A minibinder against a cold shock domain-containing protein

The starting design is a 68-residue minibinder with two helices, rich in glutamate and arginine. Its target is a cold shock domain-containing protein from an Acidimicrobiales bacterium, possibly just one domain of the full protein. At the outset the binder has no settled position on the target, so there is no trustworthy interface to describe. Every structure and verdict here reflects a computed picture of how the two proteins meet, and none comes from an experiment.

The target sequence is: MAGGTGRVEVWHPDEGWGVIVADGAPGPIWAHLSVIEGSSYRPLDVDDLVDVEWEPASQDDFDLRATWVRPTTPRPEERAP

The starting binder sequence is: HGESEEEERRRTLENLYELVRMTIELMRRSIRRIREAGSPNAERKIERVRRRMAFGMEDLERRIARAQ

Modelled complex:
Amino acid sequence: MAGGTGRVEVWHPDEGWGVIVADGAPGPIWAHLSVIEGSSYRPLDVDDLVDVEWEPASQDDFDLRATWVRPTTPRPEERAP
Amino acid sequence: HGESEEEERRRTLENLYELVRMTIELMRRSIRRIREAGSPNAERKIERVRRRMAFGMEDLERRIARAQ
Repeated sequence: MAGGTGRVEVWHPDEGWGVIVADGAPGPIWAHLSVIEGSSYRPLDVDDLVDVEWEPASQDDFDLRATWVRPTTPRPEERAP
Repeated sequence: HGESEEEERRRTLENLYELVRMTIELMRRSIRRIREAGSPNAERKIERVRRRMAFGMEDLERRIARAQ
């Protein structure tokens, strides 16, 4: 299973999926909201930093599919009391 | 008092059920948008949305089973 640090290139909040580009990945990674770690879902945004794990898969013209995503970009509300 | 194995498991399951709810909600909204748009290819678009939901639900079912 491959993994690394990535960044959200595209996110489709109305459909619940997007594209992540990661160090060590040979191409873009298709990611569905179902693999995002967290207790309260909040859509990813373009340029968010993530930790991501991926596998080879055929999904919507992509060759890589995320199996686990953890957002690492701090949120302003969560940073300030 | 600290986070026990039972508390961690419960939090994990709560997170997974939240993702189930969101997966279903977003797919229902997508289908509604396609129908309201009156697209001539609506059935093909809806089928693709259903396949995305099927992937997400299958993955979440496996994760829920492992967390129990």

Each step changes the binder, building on the running best. The first, T23Y in helix 1, underperforms the starting design in silico. A small polar side chain becomes a large aromatic one, but neither version docks convincingly, so contacts cannot explain the drop.

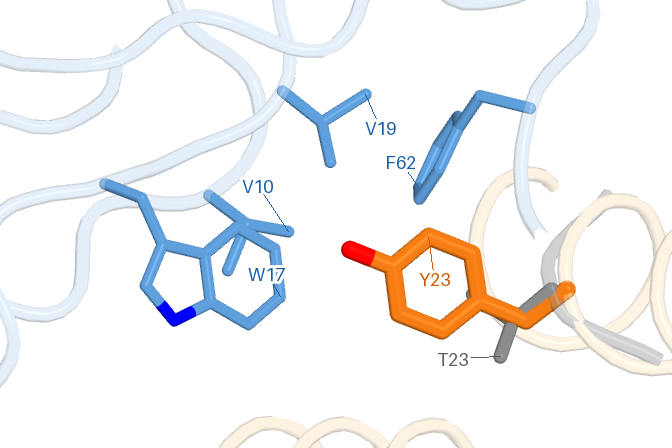
Binder change T23Y near target V10, W17, V19 and F62, with the old binder overlaid on the new pose, the old side chain in gray, the new in orange and target residues in blue. In every panel, a dashed line is a polar contact in that particular model; the text goes by what most predictions agree on, which may be fewer bonds.

L26Y/R33H also underperforms the starting design. Both changes lie in helix 1, where rings replace a leucine and a long, positively charged arginine. The binder's placement remains uncertain, and the effects of the two cannot be separated.

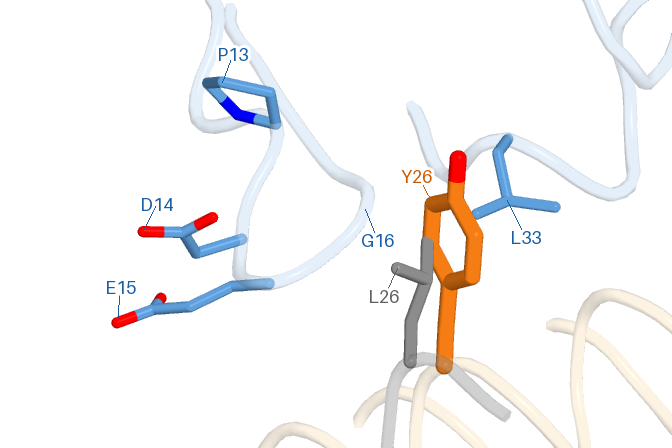
Binder change L26Y, with target P13, D14, E15, G16 and L33.

With L19F/R52L, the design again underperforms the start. This step enlarges a hydrophobic side chain in helix 1 and removes a positive charge from helix 2. There is no dependable pose from which to read a cause.

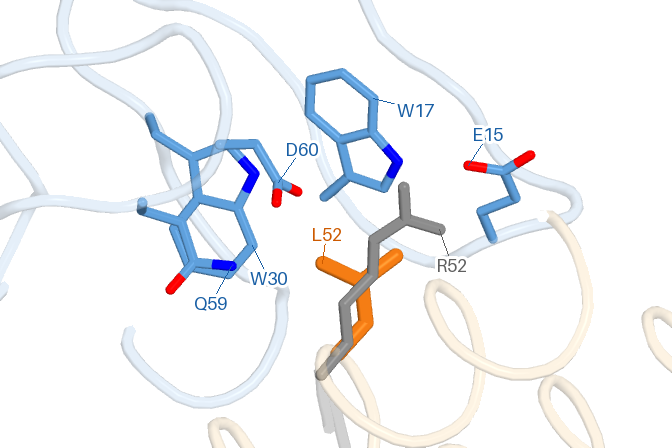
Binder change R52L, with target E15, W17, W30, Q59 and D60.

L60R, in helix 2, underperforms as well, leaving the starting design as the running best. It puts a charge where a hydrophobic leucine was, and the binder is no more clearly placed than before.

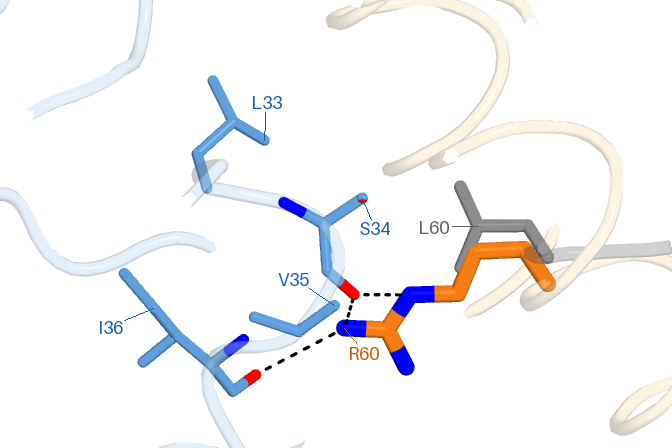
Binder change L60R, with target L33, S34, V35 and I36.

N15Y outperforms the starting design by a wide margin in silico and becomes the running best. Where the asparagine had no definable partners, the tyrosine in helix 1 lies along the target loop from I36 through E37, G38, S39 and S40 to Y41, and it hydrogen bonds to the backbone of target I36. A loop rich in glycine and serine leaves its main chain accessible, which suits a flat ring with a polar tip. That combination probably gives the binder the anchor it was missing.

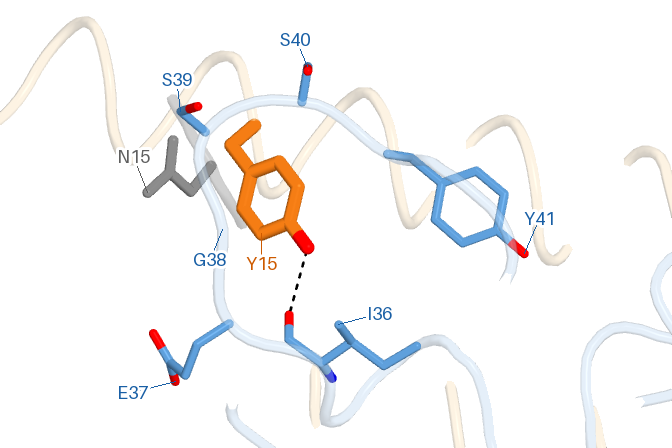
Binder change N15Y, with the target loop from I36 to Y41.

Adding D59Y in helix 2 gives a design that outperforms the running best, and the change is kept. The aspartate only grazed target S34 and V35, whereas the tyrosine rests against target V35 and T67. Binder R63 also gains a hydrogen bond to the backbone of target I36. The methyl groups of valine and threonine are likely better company for a ring than for a carboxylate, which is costly to take out of water.

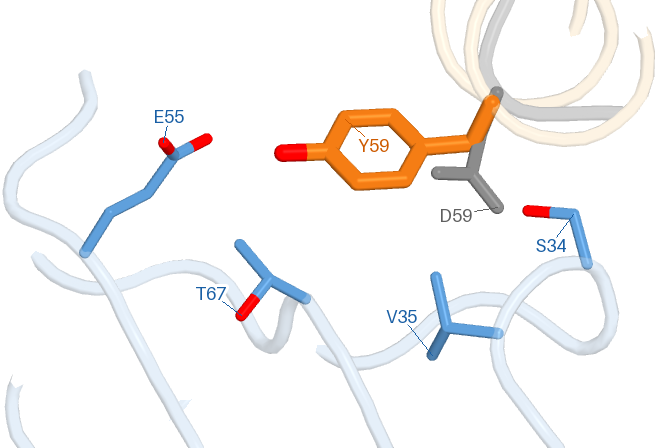
Binder change D59Y, with target S34, V35, E55 and T67.

R52M comes out level with the running best, which now carries N15Y/D59Y, and is not adopted. The arginine in helix 2 forms salt bridges with target E15 and D60 while leaning on target W17 and W30. Methionine keeps the tryptophan contacts and adds target H32, but gives up those bridges, and the one between binder R48 and target D61 goes too. Covering the aromatic surface may matter more here than pairing the charges.

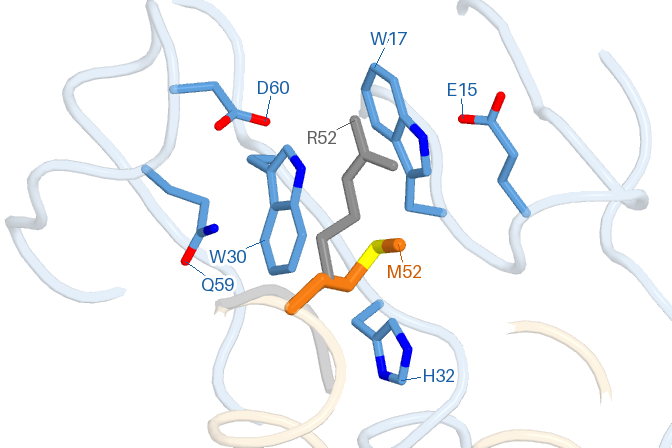
Binder change R52M, with target E15, W17, W30, H32, Q59 and D60.

Y15H/F55L underperforms the running best severely. The histidine hydrogen bonds to the backbone of target I36, S40 and Y41, but lacks the tyrosine's packing against target I36 and E37. In helix 2, binder F55 touches target W30, H32, V35 and R65, and leucine retains only W30 and R65. Binder R48 also loses its bridge to target D61, and binder R52 its packing against target D60. Poorer coverage of the loop is a plausible cause, though this step alone cannot divide the blame.

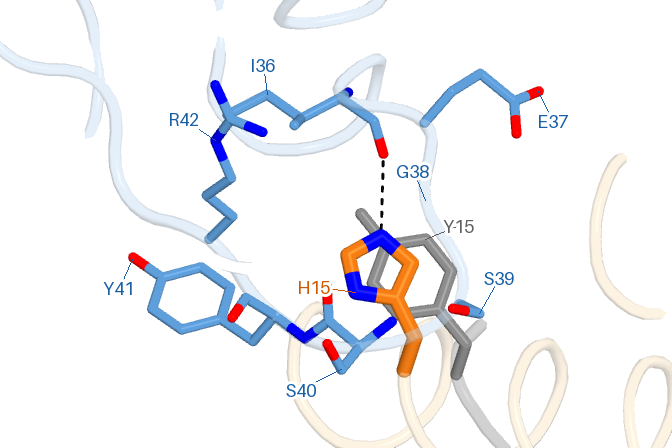
Binder change Y15H, with target residues I36 to R42.

F55M roughly matches the running best, so the phenylalanine stays. Methionine still reaches target W30, H32 and R65 but not V35, and binder R52 stops packing against target D60. A flexible hydrophobic side chain seems able to stand in for the ring.

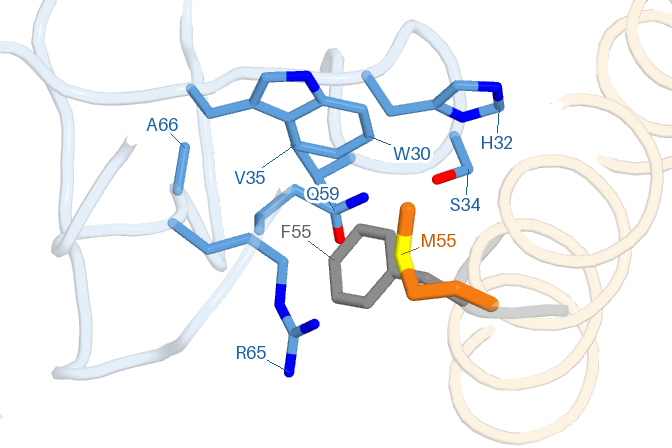
Binder change F55M, with target W30, H32, S34, V35, Q59, R65 and A66.

Back in helix 1, E18F underperforms in silico. The glutamate sits against target S40 and Y41 and hydrogen bonds to the backbone of that tyrosine. Phenylalanine keeps only the packing with target Y41, and neighbouring binder L19 loses touch with target S34. This edge of the loop appears to want a hydrogen bond acceptor, a role a bare ring cannot fill.

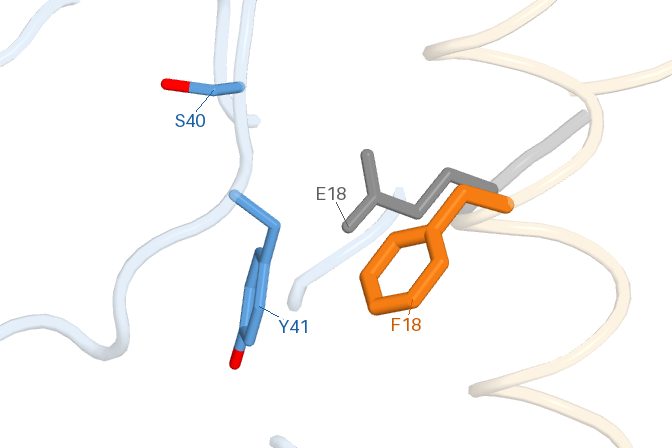
Binder change E18F, with target S40 and Y41.

R48K makes no appreciable difference and is not carried forward. The arginine in helix 2 lies against target D60 and forms salt bridges with it and with target D61. Lysine keeps just the bridge to D61, which suggests that a positive charge within reach of this acidic loop is enough.

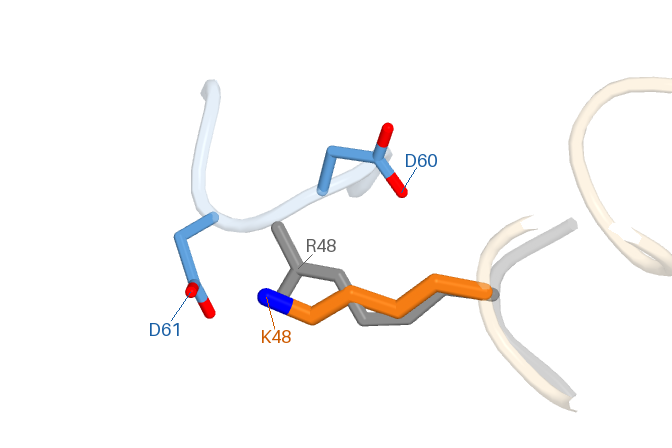
Binder change R48K, with target D60 and D61.

R51E/F55L performs on a par with the running best and is set aside. Binder R51 only brushes target Q59 and D60, and the glutamate makes no lasting contact. Leucine again keeps target W30 and R65 while letting go of H32 and V35. Binder Y59 gains hydrogen bonds to target E55 and R65, while binder R48 and R52 lose their packing against target D60, and R48 its bridge to target D61. Since F55L is tolerated here, Y15H becomes the likelier cause of the earlier large drop, although neither is tested alone.

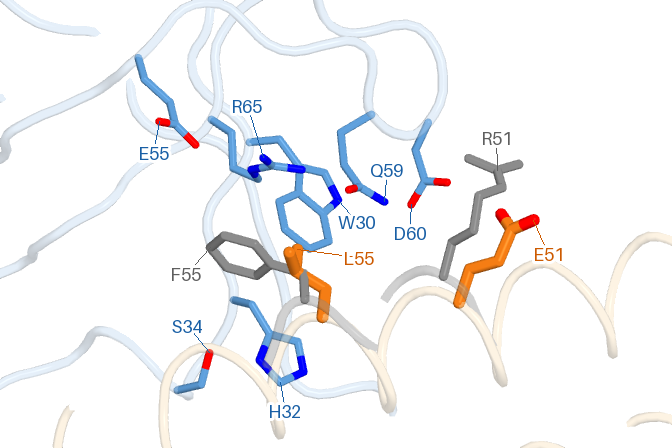
Binder changes R51E/F55L, with target W30, H32, S34, E55, Q59, D60 and R65.

R51S neither outperforms nor underperforms the running best, which stays as it is. Serine swaps the arginine's glancing contacts for a hydrogen bond to target Q59. At the rim of an interface such a bond competes with water, which may be why it adds nothing evident.

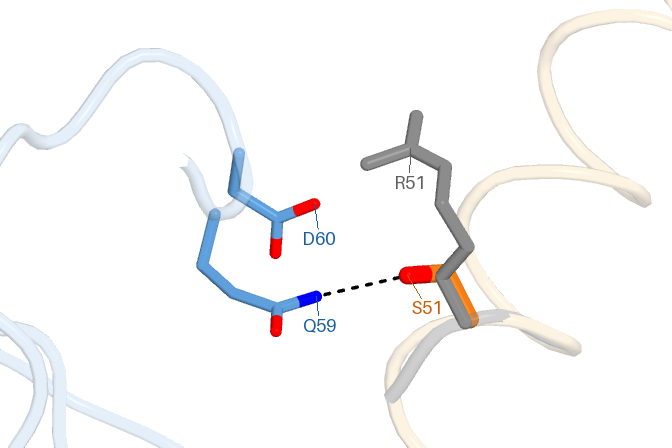
Binder change R51S, with target Q59 and D60.

The result for L26M/F55I is another tie, and neither change is kept. Binder L26 rests on target D14 and E15, and methionine extends that reach to target G16 and L33. Isoleucine at binder position 55 holds target W30 and R65 but drops H32 and V35. Binder Y59 gains hydrogen bonds to target E55 and R65 and packs against the latter, while binder R33 loses its hydrogen bond to the backbone of target D14. The gains and losses may simply cancel.

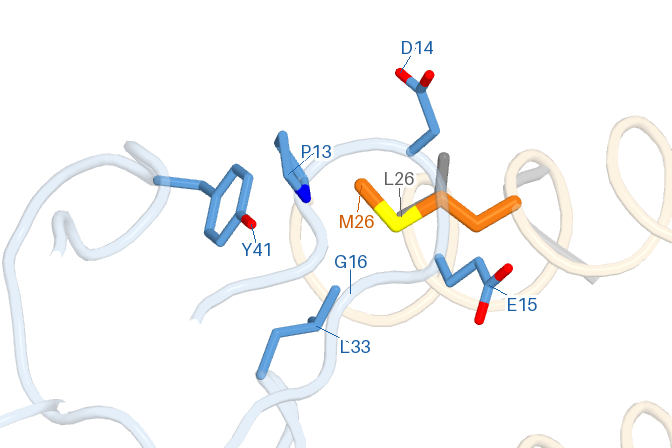
Binder change L26M, with target P13, D14, E15, G16, L33 and Y41.

F55Y underperforms the running best, though it adds only a hydroxyl. The tyrosine contacts target Q59 and R65 and no longer meets target W30, H32 or V35. A new hydrogen bond from binder Y59 to target E55 does not rescue it. The methionine, leucine and isoleucine variants all retained target W30, so leaving that tryptophan is a reasonable suspect, perhaps because the hydroxyl does not fit where the ring used to point.

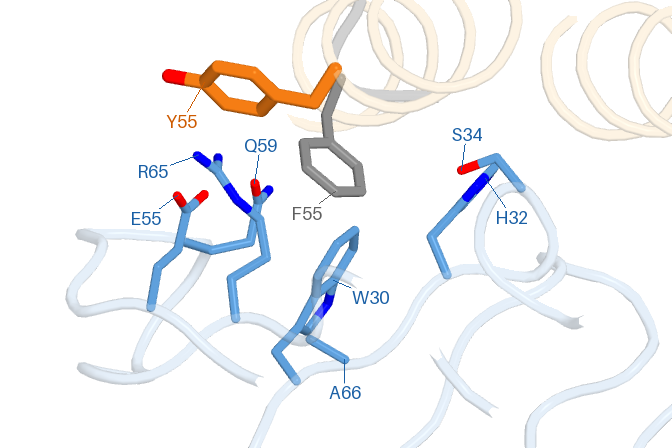
Binder change F55Y, with target W30, H32, S34, E55, Q59, R65 and A66.

G56L underperforms by a large margin in silico. The glycine in helix 2 makes only faint contact with target H32 and S34, yet with leucine there the binder no longer has a reliable pose. The likely reading is that the helix passes too close to the target to leave room for a bulky side chain. Sparse contacts need not mean there is a cavity to fill.

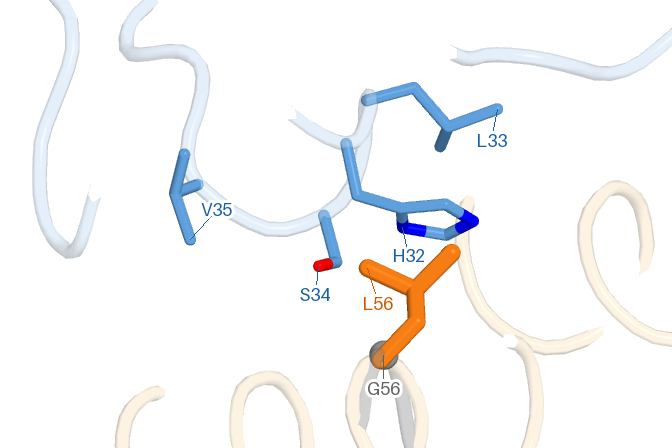
Binder change G56L, with the variant overlaid on the earlier design's pose beside target H32, L33, S34 and V35.

With R48H, the design underperforms the running best. Histidine just skims target D60, and the arginine's salt bridges to target D60 and D61 are gone. Lysine was tolerated here, so the trouble is probably that histidine is shorter and mostly uncharged at neutral pH.

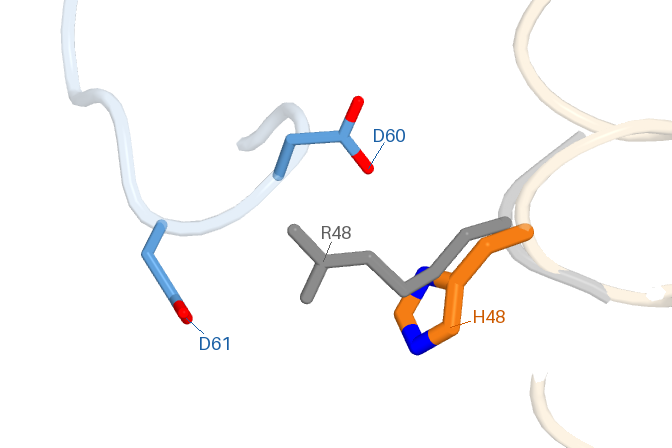
Binder change R48H, with target D60 and D61.

F55T/Y59F outperforms the running best in silico, and both changes are kept. Threonine gives up target H32 and V35 but stays against target W30 and R65, and it adds packing and a hydrogen bond with target Q59. One helical turn along, phenylalanine keeps the tyrosine's contacts with target V35 and T67 and also lies against target R65. A small polar residue and a plain ring may share this mixed surface better than two large aromatics do, but the changes arrive together and neither can be credited alone.

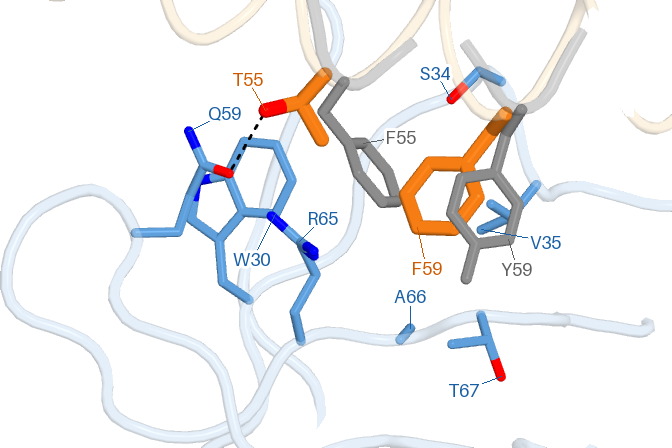
Binder changes F55T/Y59F, with target W30, S34, V35, Q59, R65, A66 and T67.

That design is the best of the run, differing from the start by N15Y/F55T/D59F. It far outperforms the starting design in silico, and its interface is predicted with confidence.

The final binder sequence is: HGESEEEERRRTLEYLYELVRMTIELMRRSIRRIREAGSPNAERKIERVRRRMATGMEFLERRIARAQ

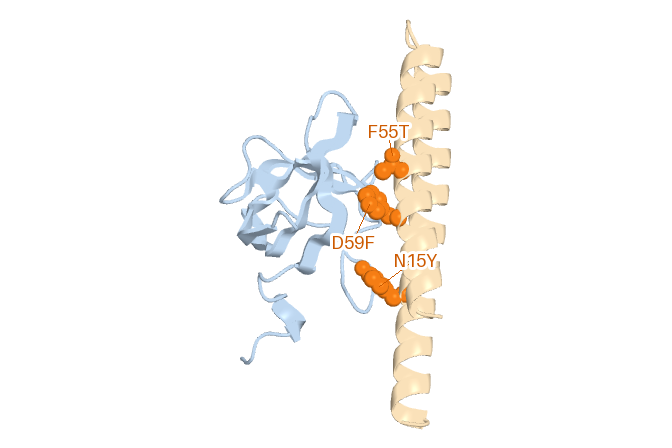
The whole final complex, with the target in pale blue, the binder in pale orange and the side chains that differ from the start as orange spheres.

What the predictions favor most is a tyrosine at binder position 15, covering the target loop from I36 to Y41 and hydrogen bonding to its backbone. Beside it they prefer glutamate to phenylalanine at binder position 18, apparently for its own backbone bond. Binder L19, M22, T23, L26 and L60 supply the surrounding packing in the model. Binder R33 and R63 bond to the target's main chain, and R63 also pairs with target E37.

Along helix 2, the predictions favor an aromatic ring at binder position 59, over target V35 and T67, and a side chain at position 55 that stays on target W30, with T55 and F59 the best binder pairing tried. Binder position 48 wants a long, positively charged side chain facing target D60 and D61. Binder position 52 accepts arginine or methionine across the target's tryptophans, and position 51 is permissive. The changes to avoid are bulk at binder G56, tyrosine at 55, histidine at 48, phenylalanine at 18 and, probably, histidine in place of the anchoring tyrosine at 15.